# Nanobody mutations at a mixed nonpolar and charged site on a PadR regulator

The site on this PadR family transcriptional regulator from Eubacteriales posed a problem of mixed chemistry. Aromatic and aliphatic side chains lay among acidic and basic ones, so a nanobody (VHH) had to cover nonpolar surface while accommodating charges that are costly to remove from water. All structures and binding changes were computed, and none was measured experimentally.

Target sequence: MIQVYYMMNGVTGMSLKHGLLGILNYGSMTGYDLNKVFEDSLSFFWKAQQSQIYRELASLERLGLISSELVVQDGRPNKKVYRITGEGRKELDSWLRSGLSDDLFIKRSGFLMKVFFSGELRPEETARMLRAYLARCEAELKAMEQIPAVIEAHRLPGDRPEKALCWRMTALYGLDYYRMQISWAKKAIAELEAGQ

Starting nanobody: QVQLVESGGGLVQAGDSLRLACAASGINFSLQEVGWFRQAPGKEREYIARIGLSGDYAYYADSVKGRYTISRDNAKNTAYLQMNSLKPEDTANYYCAAVHILAFRKKGPSPVYWGQGTQVTVSS

Folding the sequences together gives this model.
Amino acid sequence: MIQVYYMMNGVTGMSLKHGLLGILNYGSMTGYDLNKVFEDSLSFFWKAQQSQIYRELASLERLGLISSELVVQDGRPNKKVYRITGEGRKELDSWLRSGLSDDLFIKRSGFLMKVFFSGELRPEETARMLRAYLARCEAELKAMEQIPAVIEAHRLPGDRPEKALCWRMTALYGLDYYRMQISWAKKAIAELEAGQ
Amino acid sequence: QVQLVESGGGLVQAGDSLRLACAASGINFSLQEVGWFRQAPGKEREYIARIGLSGDYAYYADSVKGRYTISRDNAKNTAYLQMNSLKPEDTANYYCAAVHILAFRKKGPSPVYWGQGTQVTVSS
């Protein structure tokens, strides 16, 4: 029971854990600021709710991979500031150096699950669902088209180019992902409307 | 409006110390990495130091390592460069630059912000 629970949580939270360690490796910050940084950086390919982020922070703290302190503020609520520990840096480094695992190849799509069972619907209903998906993918692509250029503009002169290259590679993957989704959705709609 | 203003430059003698300040306004300074650069007349801009968000981590060019210390006070929105054992070769305009970490959204923070510079002259 515990082992199954741990494995399921490990799969769902594994990259989130290391994503948070990666952000905190830049320096200490509040949970509010960390959520903003996550949204502005990793959210292209990893969606997480604020509640999930705070639960993961609590877990990382229990594991000793991060620590926190309260910072007193005049006229405002105290804020909790998080910091990566030496053990957290070791965990992040070990994870980056680890080999490929089966969990890195997890392919999960709630939308494809819906499509798979859409034979229970009238074809017009399935086409409507696919068109909504297509429109959403087109909006997502448009929203991220400038991100590779923004990444290049955020470099300090003299920065090691490897960091920006890695950031840019994930953004380019996101662009190609939505381009592929758009192409697929158009083909799927055409197949449905052709009737066979 | 984002501004970075350097101060603390001046004319000093070899062996002296100076402390430069980079005061920021109009940004969430606690999420900015800060770098110090210098440019001597007729030379290319040299990257000399960088500090992370909390001040726990710093990086130094070999030319200044052991003599310069970068620090920051996020409550005052200010970064500092303590320069010790100054040499005539350290004569340059000193610039700070700031960039928001990992801010890649389409309407997010601006690109790298630069200060206007402060002159440091070290006479022999």
């Amino acid at each position: 029971m515990i082992q199954v629970y741990y494995m399921m949580n490990g799969v769902t939270g594994m990259s989130l854990k290391h994503g948070l360690l990666g952000i905190l490796n830049y320096g200490s910050m509040t949970g509010y600021d960390l959520n903003k940084v996550f949204e502005d950086s990793l959210s292209f390919f990893w969606k997480a709710q604020q509640s999930q982020i705070y639960r993961e922070l609590a877990s990382l703290e229990r594991l000793g991979l991060i620590s926190s302190e309260l910072v007193v503020q005049d006229g405002r609520p105290n804020k909790k500031v998080y910091r990566i520990t030496g053990e957290g840096r070791k965990e992040l480094d070990s994870w980056l150096r680890s080999g490929l695992s089966d969990d890195l190849f997890i392919k999960r799509s709630g939308f494809l699950m819906k499509v798979f069972f859409s034979g229970e619907l009238r074809p017009e209903e399935t086409a409507r669902m696919l068109r909504a998906y297509l429109a959403r993918c087109e909006a997502e692509l448009k929203a991220m088209e400038q991100i590779p250029a923004v990444i290049e503009a955020h470099r300090l002169p003299g920065d090691r180019p490897e960091k920006a290259l890695c950031w840019r590679m994930t953004a380019l993957y996101g662009l190609d992902y939505y381009r592929m989704q758009i192409s697929w959705a158009k083909k799927a709609i055409a197949e449905l409307e052709a009737g066979q | 409006q984002v501004q970075l203003v350097e101060s603390g430059g001046g004319l000093v003698q070899a062996g002296d110390s100076l402390r430069l300040a980079c005061a920021a306004s109009g940004i969430n300074f606690s999420l900015q990495e800060v770098g110090w650069f210098r440019q001597a007349p007729g030379k290319e801009r040299e990257y000399i130091a960088r500090i992370g968000l909390s001040g726990d981590y710093a990086y130094y060019a070999d030319s200044v390592k052991g003599r310069y210390t970068i620090s920051r006070d996020n409550a005052k929105n200010t970064a500092y460069l303590q320069m010790n054992s100054l040499k005539p070769e350290d004569t340059a305009n000193y610039y700070c630059a700031a960039v928001h970490i990992l801010a890649f959204r389409k309407k997010g923070p601006s690109p790298v912000y630069w200060g206007q510079g402060t002159q440091v002259t070290v006479s022999s």

Residues were numbered sequentially along each chain, without an antibody numbering scheme. All mutations were in the binder, and each mutant was compared with its parent, the best design up to that point.

## F104R

Grafting F104R onto the parent greatly loosened its predicted grip. In CDR3, F104 had packed against target S41, F44, I151 and W167 and shared a backbone hydrogen bond with target D40. The mutant had no reliable pose, plausibly because this largely nonpolar patch could not accommodate a charge.

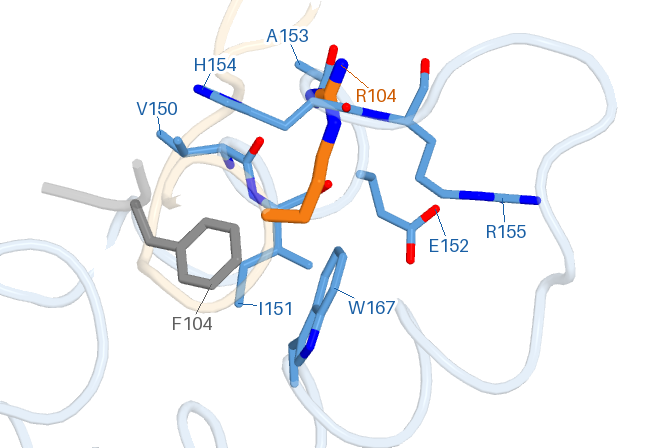
F104R overlaid on the parent's pose near target I151, H154 and W167, with the old side chain gray, the new one orange and target residues blue. Dashes in these pictures mark polar contacts in a single prediction; the text goes by what most predictions agree on, which may be fewer bonds.

## L53N

For L53N, predicted binding was essentially unchanged. In CDR2, leucine had rested on target Y26 and G27, whereas asparagine hydrogen-bonded to the Y26 backbone. The pose shifted and binder I101 lost target V37, so the new bond may only have offset lost packing. The parent was kept.

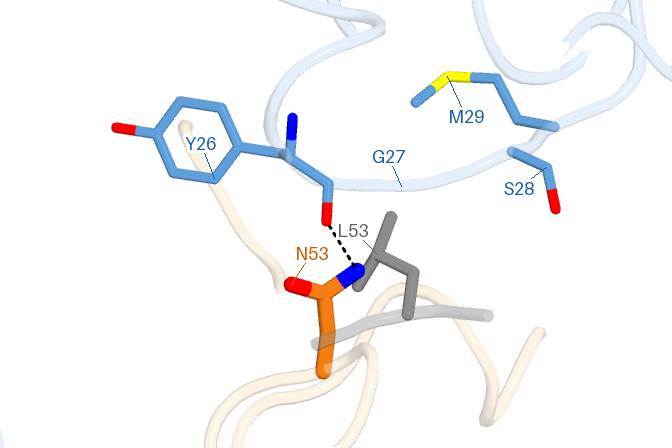
L53N beside target Y26, G27, S28 and M29.

## L102W

L102W sent predicted binding sharply downward. This CDR3 leucine had fitted among target Y26, V37, S41 and W167. The mutant could not be placed with confidence, suggesting that the indole was too bulky for that space despite being hydrophobic.

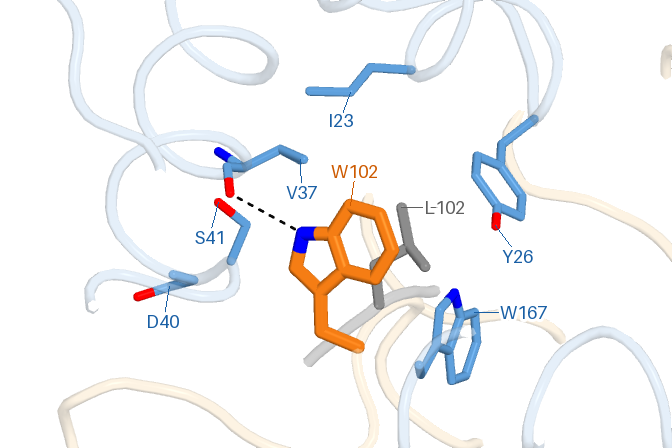
L102W among target I23, Y26, V37, S41 and W167.

## A98L

A98L was flagged as a large predicted loss of affinity. A98, at the base of CDR3, had made no persistent target contact, and the mutant lacked a dependable pose. Contacts did not explain the result, although added bulk may have displaced the loop.

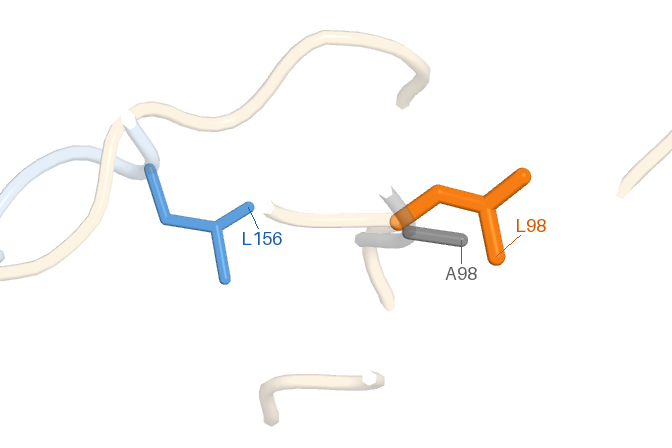
A98L overlaid on the parent's pose near target L156.

## S30T

The S30T mutant was predicted to bind about as well as the parent and was not retained. Both small hydroxyl side chains only grazed target D33 from CDR1. Binder F104 lost its contact with target F44 at no evident cost.

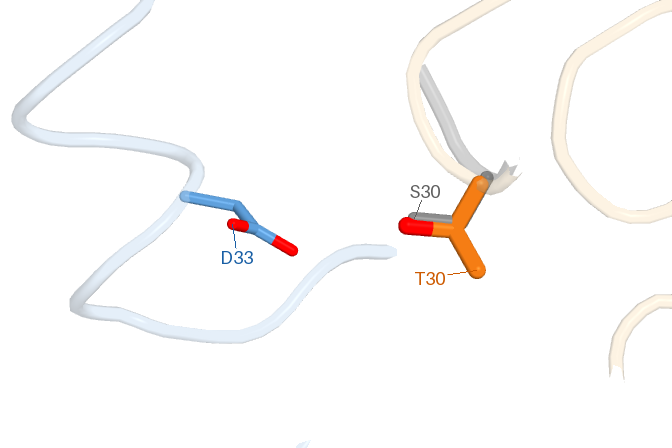
S30T next to target D33.

## E33M

The E33M mutant showed essentially unchanged predicted binding. The CDR1 glutamate had only brushed target Y26, whereas methionine packed against it. Although a thioether suits an aromatic face, the added contact brought no clear benefit, and the parent was kept.

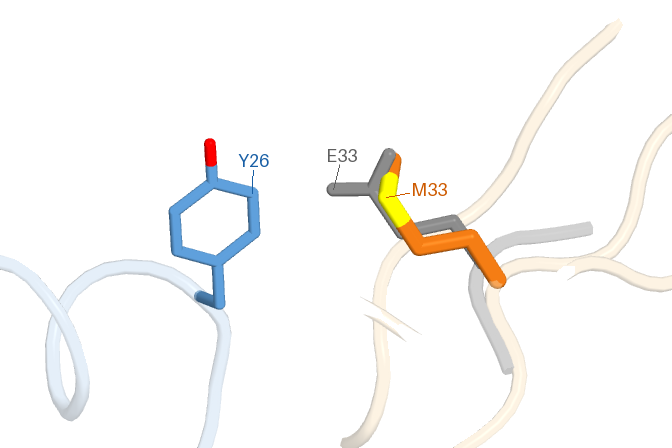
E33M next to target Y26.

## H100Y/R105P/P111K/V112Y

Grafting H100Y/R105P/P111K/V112Y onto CDR3 loosened the predicted grip. In the parent, H100 had skimmed target V37 and H154, R105 had packed on target D40 and V112 on target L156, while P111 had no regular partner. The mutant's pose was uncertain. Moving a proline and adding two tyrosines may have reshaped the loop, but no single mutation could be blamed.

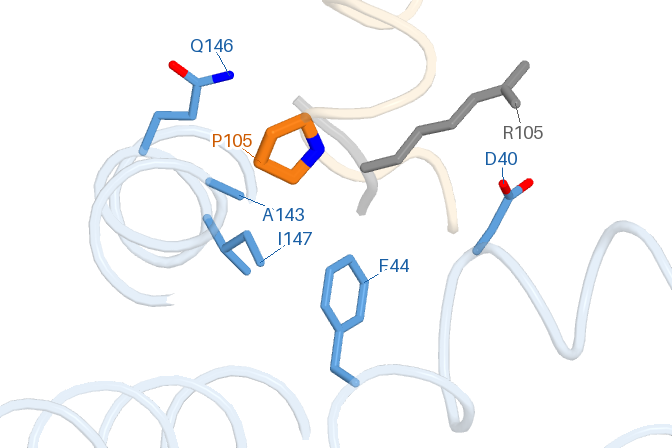
R105P near target D40, F44 and I147.

## L53K

For L53K, predicted binding was greatly weakened. Leucine's packing on target Y26 and G27 gave way to no credible pose. Since neutral asparagine had been tolerated here, the likely difficulty was lysine's charge or length rather than polarity itself.

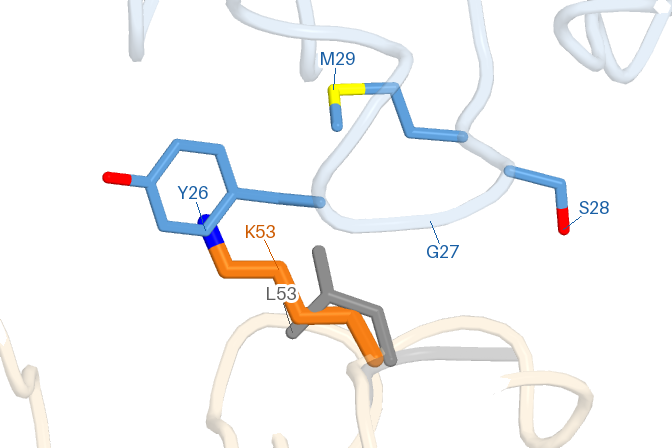
L53K overlaid on the parent's pose beside target Y26, G27 and S28.

## K106P

K106P moved predicted binding steeply downward. K106 had held no stable target contact, yet the mutant could not be reliably positioned. Proline restricts the backbone and removes an amide hydrogen, so it may have distorted the CDR3 segment that presented binder F104.

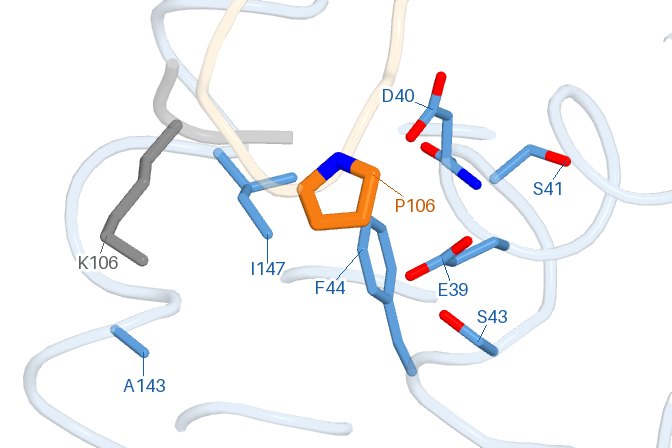
K106P overlaid on the parent's pose near target D40, S43 and F44.

## A103K

A103K was flagged as a predicted affinity gain and became the parent. Lysine kept this CDR3 position's backbone hydrogen bond to target H154 and added packing on target D40 and H154. Its long, positive side chain probably suited the acidic neighbor, although no salt bridge formed. Elsewhere, binder S54 gained a hydrogen bond to target S28, and binder L102 lost target S41.

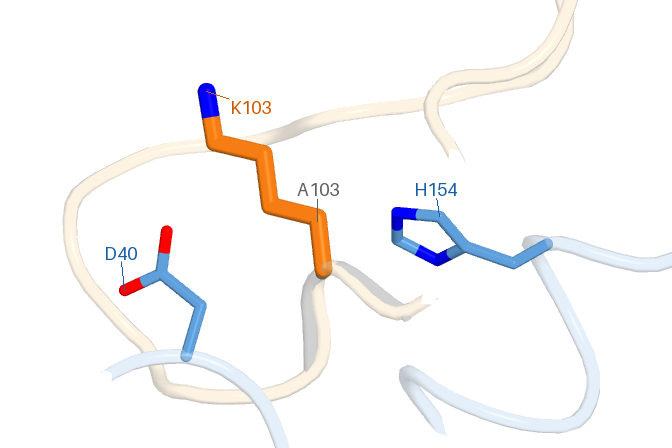
A103K with target D40 and H154.

## V99Q

The V99Q mutant was judged equivalent to the parent in predicted binding and was set aside. In CDR3, valine had packed on target H154 and L156, while glutamine kept only H154. Hydrogen bonds from binder Y47 to target D159 and from binder K103 to target H154 also disappeared without a clear penalty.

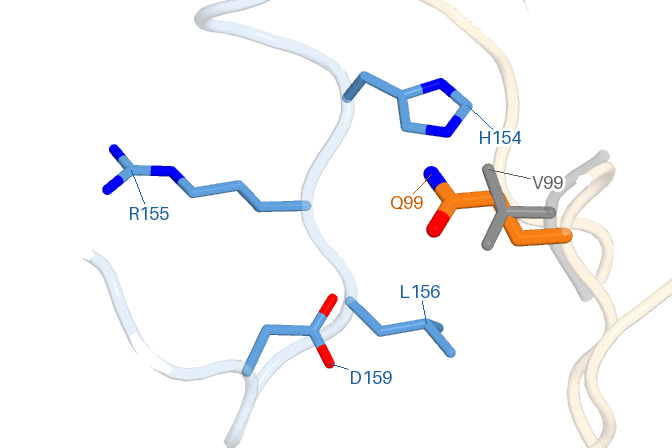
V99Q near target H154, R155 and L156.

## S30Y

The S30Y mutant showed little change in predicted binding. Serine had scarcely reached target D33, whereas tyrosine hydrogen-bonded to it and packed on target M29 and D33. Binder S54, however, lost its hydrogen bonds to target S28, possibly cancelling the benefit. The parent was kept.

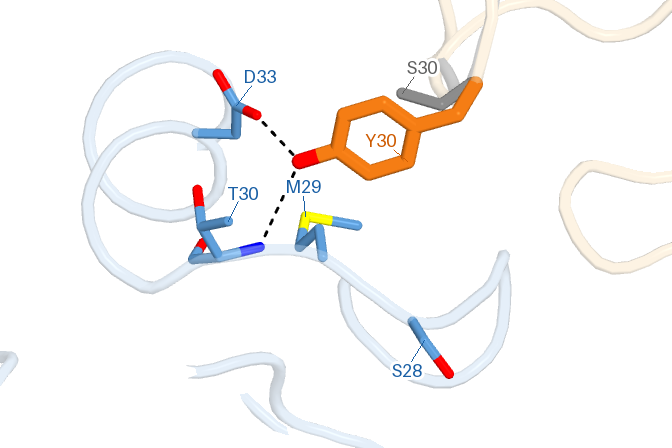
S30Y beside target S28, M29 and D33.

## F104V

Introducing F104V markedly loosened the predicted grip. Valine packed on target I147 and I151 but lost phenylalanine's contacts with target S41, H154 and W167 and its backbone bond to D40. The pose shifted, suggesting that a small hydrophobic side chain could not anchor the loop.

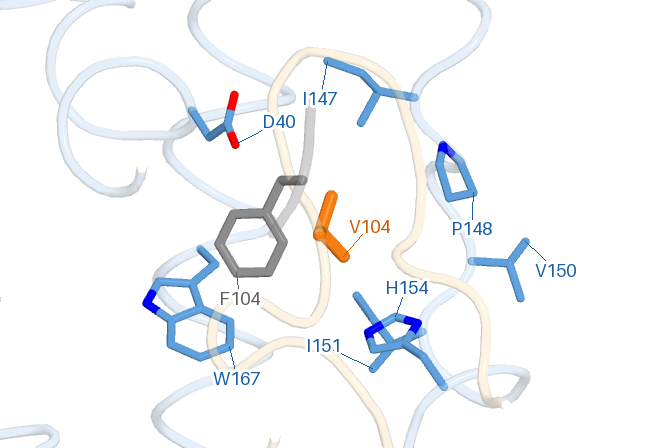
F104V near target I147, I151 and W167.

## F104T

For F104T, predicted binding was also much weaker. Of phenylalanine's partners, threonine retained only target I151. The pose moved, and binder L53 lost target Y26. Together with the arginine and valine mutants, this implied a need for a large, nonpolar side chain here.

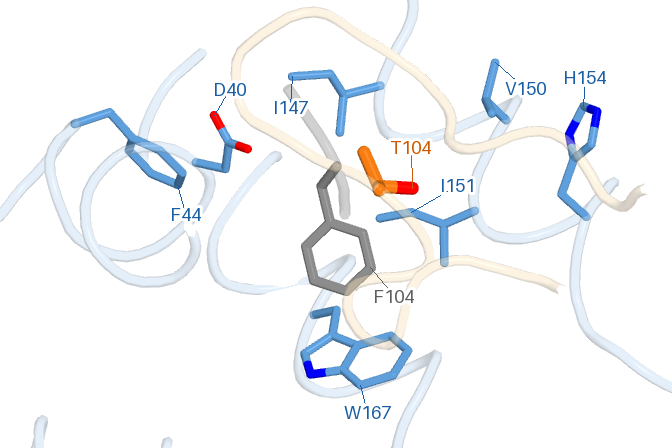
F104T near target D40, I151 and W167.

## S54D/V99Q/H100E/P111G

S54D/V99Q/H100E/P111G moved predicted binding upward and became the parent. In CDR2, D54 preserved serine's hydrogen bonds to target S28, packed on G27 and S28, and added a salt bridge to target R83. Q99 kept valine's packing and hydrogen-bonded to the target H154 backbone. E100, replacing a marginal contact, bonded to H154 through its own backbone but lay near the like charge of target D40. G111, like proline, had no lasting contact.

The salt bridge was a plausible contributor, although binder D56 lost one to target R89. Only V99Q had been tested alone, with no clear effect, so the gain could not be assigned to one mutation.

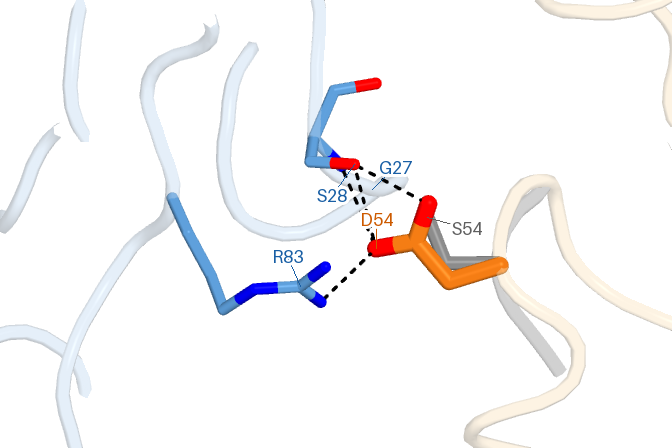
S54D with target G27, S28 and R83.

## Q99T/E100P/I101V/K106G

Q99T/E100P/I101V/K106G was flagged as probably neutral for predicted affinity and was not adopted. T99 lost target H154, V101 lost target V37, and G106 gave up the packing that lysine now made on target V150. In exchange, P100 packed on H154 and removed the like-charge pairing with target D40, which formed a salt bridge with binder K103. These CDR3 changes may have balanced out.

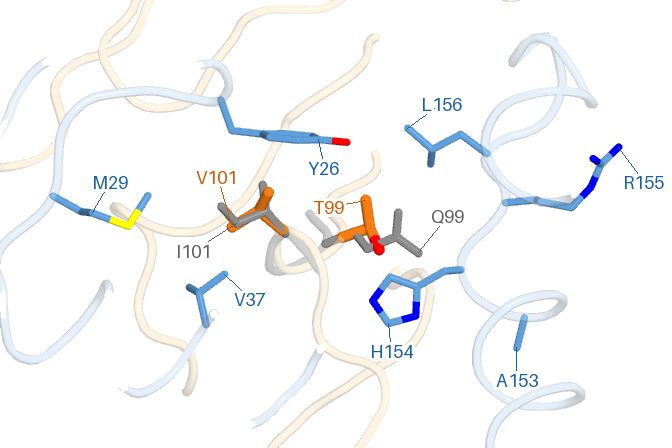
Q99T and I101V near target Y26, V37, H154 and L156.

## K103R

The K103R mutant was predicted to bind comparably to the parent, so lysine stayed. Arginine formed a salt bridge with target D40 and packed on V37, but lost the backbone hydrogen bond to target H154. Either long, basic side chain appeared to suit this position.

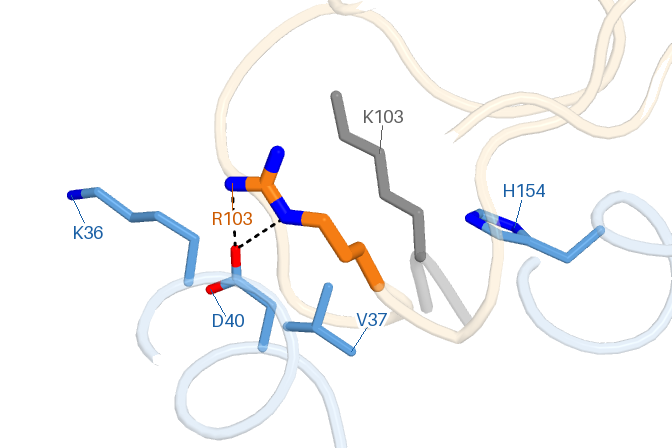
K103R near target V37, D40 and H154.

## G55N

The G55N mutant showed improved predicted binding and was retained. Neither residue at this CDR2 position touched the target consistently, so any effect was presumably indirect. Binder S30 gained a hydrogen bond to target D33, and binder E33 packed on target Y26 but approached the like charge of D159. Binder L31 and D54 lost packing on target M29 and S28, respectively. These exchanges did not clearly explain the gain.

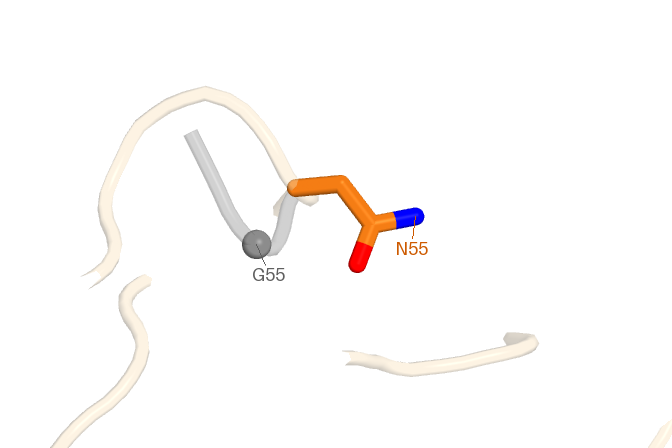
G55N, with no target residue close enough to be drawn.

## The resulting design and the preferences of the site

The best design carried S54D/G55N/V99Q/H100E/A103K/P111G. It was predicted to bind far better than the starting nanobody, and its interface was modelled with confidence.

Final nanobody: QVQLVESGGGLVQAGDSLRLACAASGINFSLQEVGWFRQAPGKEREYIARIGLDNDYAYYADSVKGRYTISRDNAKNTAYLQMNSLKPEDTANYYCAAQEILKFRKKGPSGVYWGQGTQVTVSS

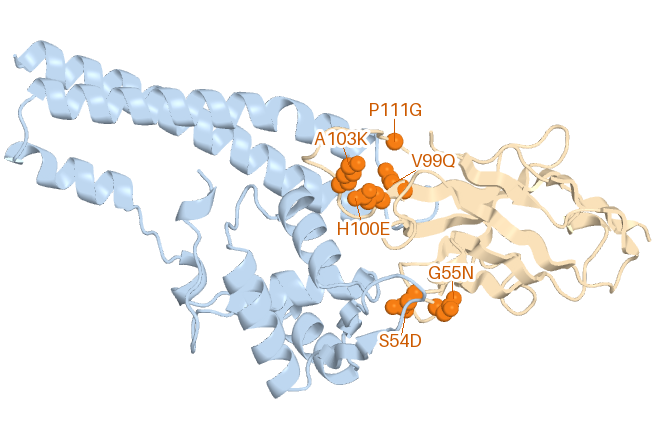
The final complex, with the target pale blue, the binder pale orange and side chains differing from the start as orange spheres.

The predictions favored a nonpolar CDR3 core, with phenylalanine at binder position 104 against target I151 and W167, and leucine at 102 against target Y26, V37 and W167. Binder I101 and a neutral residue at 53 covered more of Y26, while binder F37 and V112 packed on target L156.

Around this core, they favored complementary polar groups: binder D54 and D56 at target R83, binder R50 at target D159, and binder Q99 at the backbone of target H154 to L156, although these were not individually shown to help. Lysine or arginine suited binder position 103 near target D40, though K103 made no steady contact in the final model. Asparagine was preferred to glycine at 55.

The predictions disfavored small or charged residues at binder position 104, tryptophan at 102 and lysine at 53. They also disfavored leucine at 98 and proline at 106, both probably through loop shape, while extra packing from CDR1 positions 30 and 33 offered no clear advantage.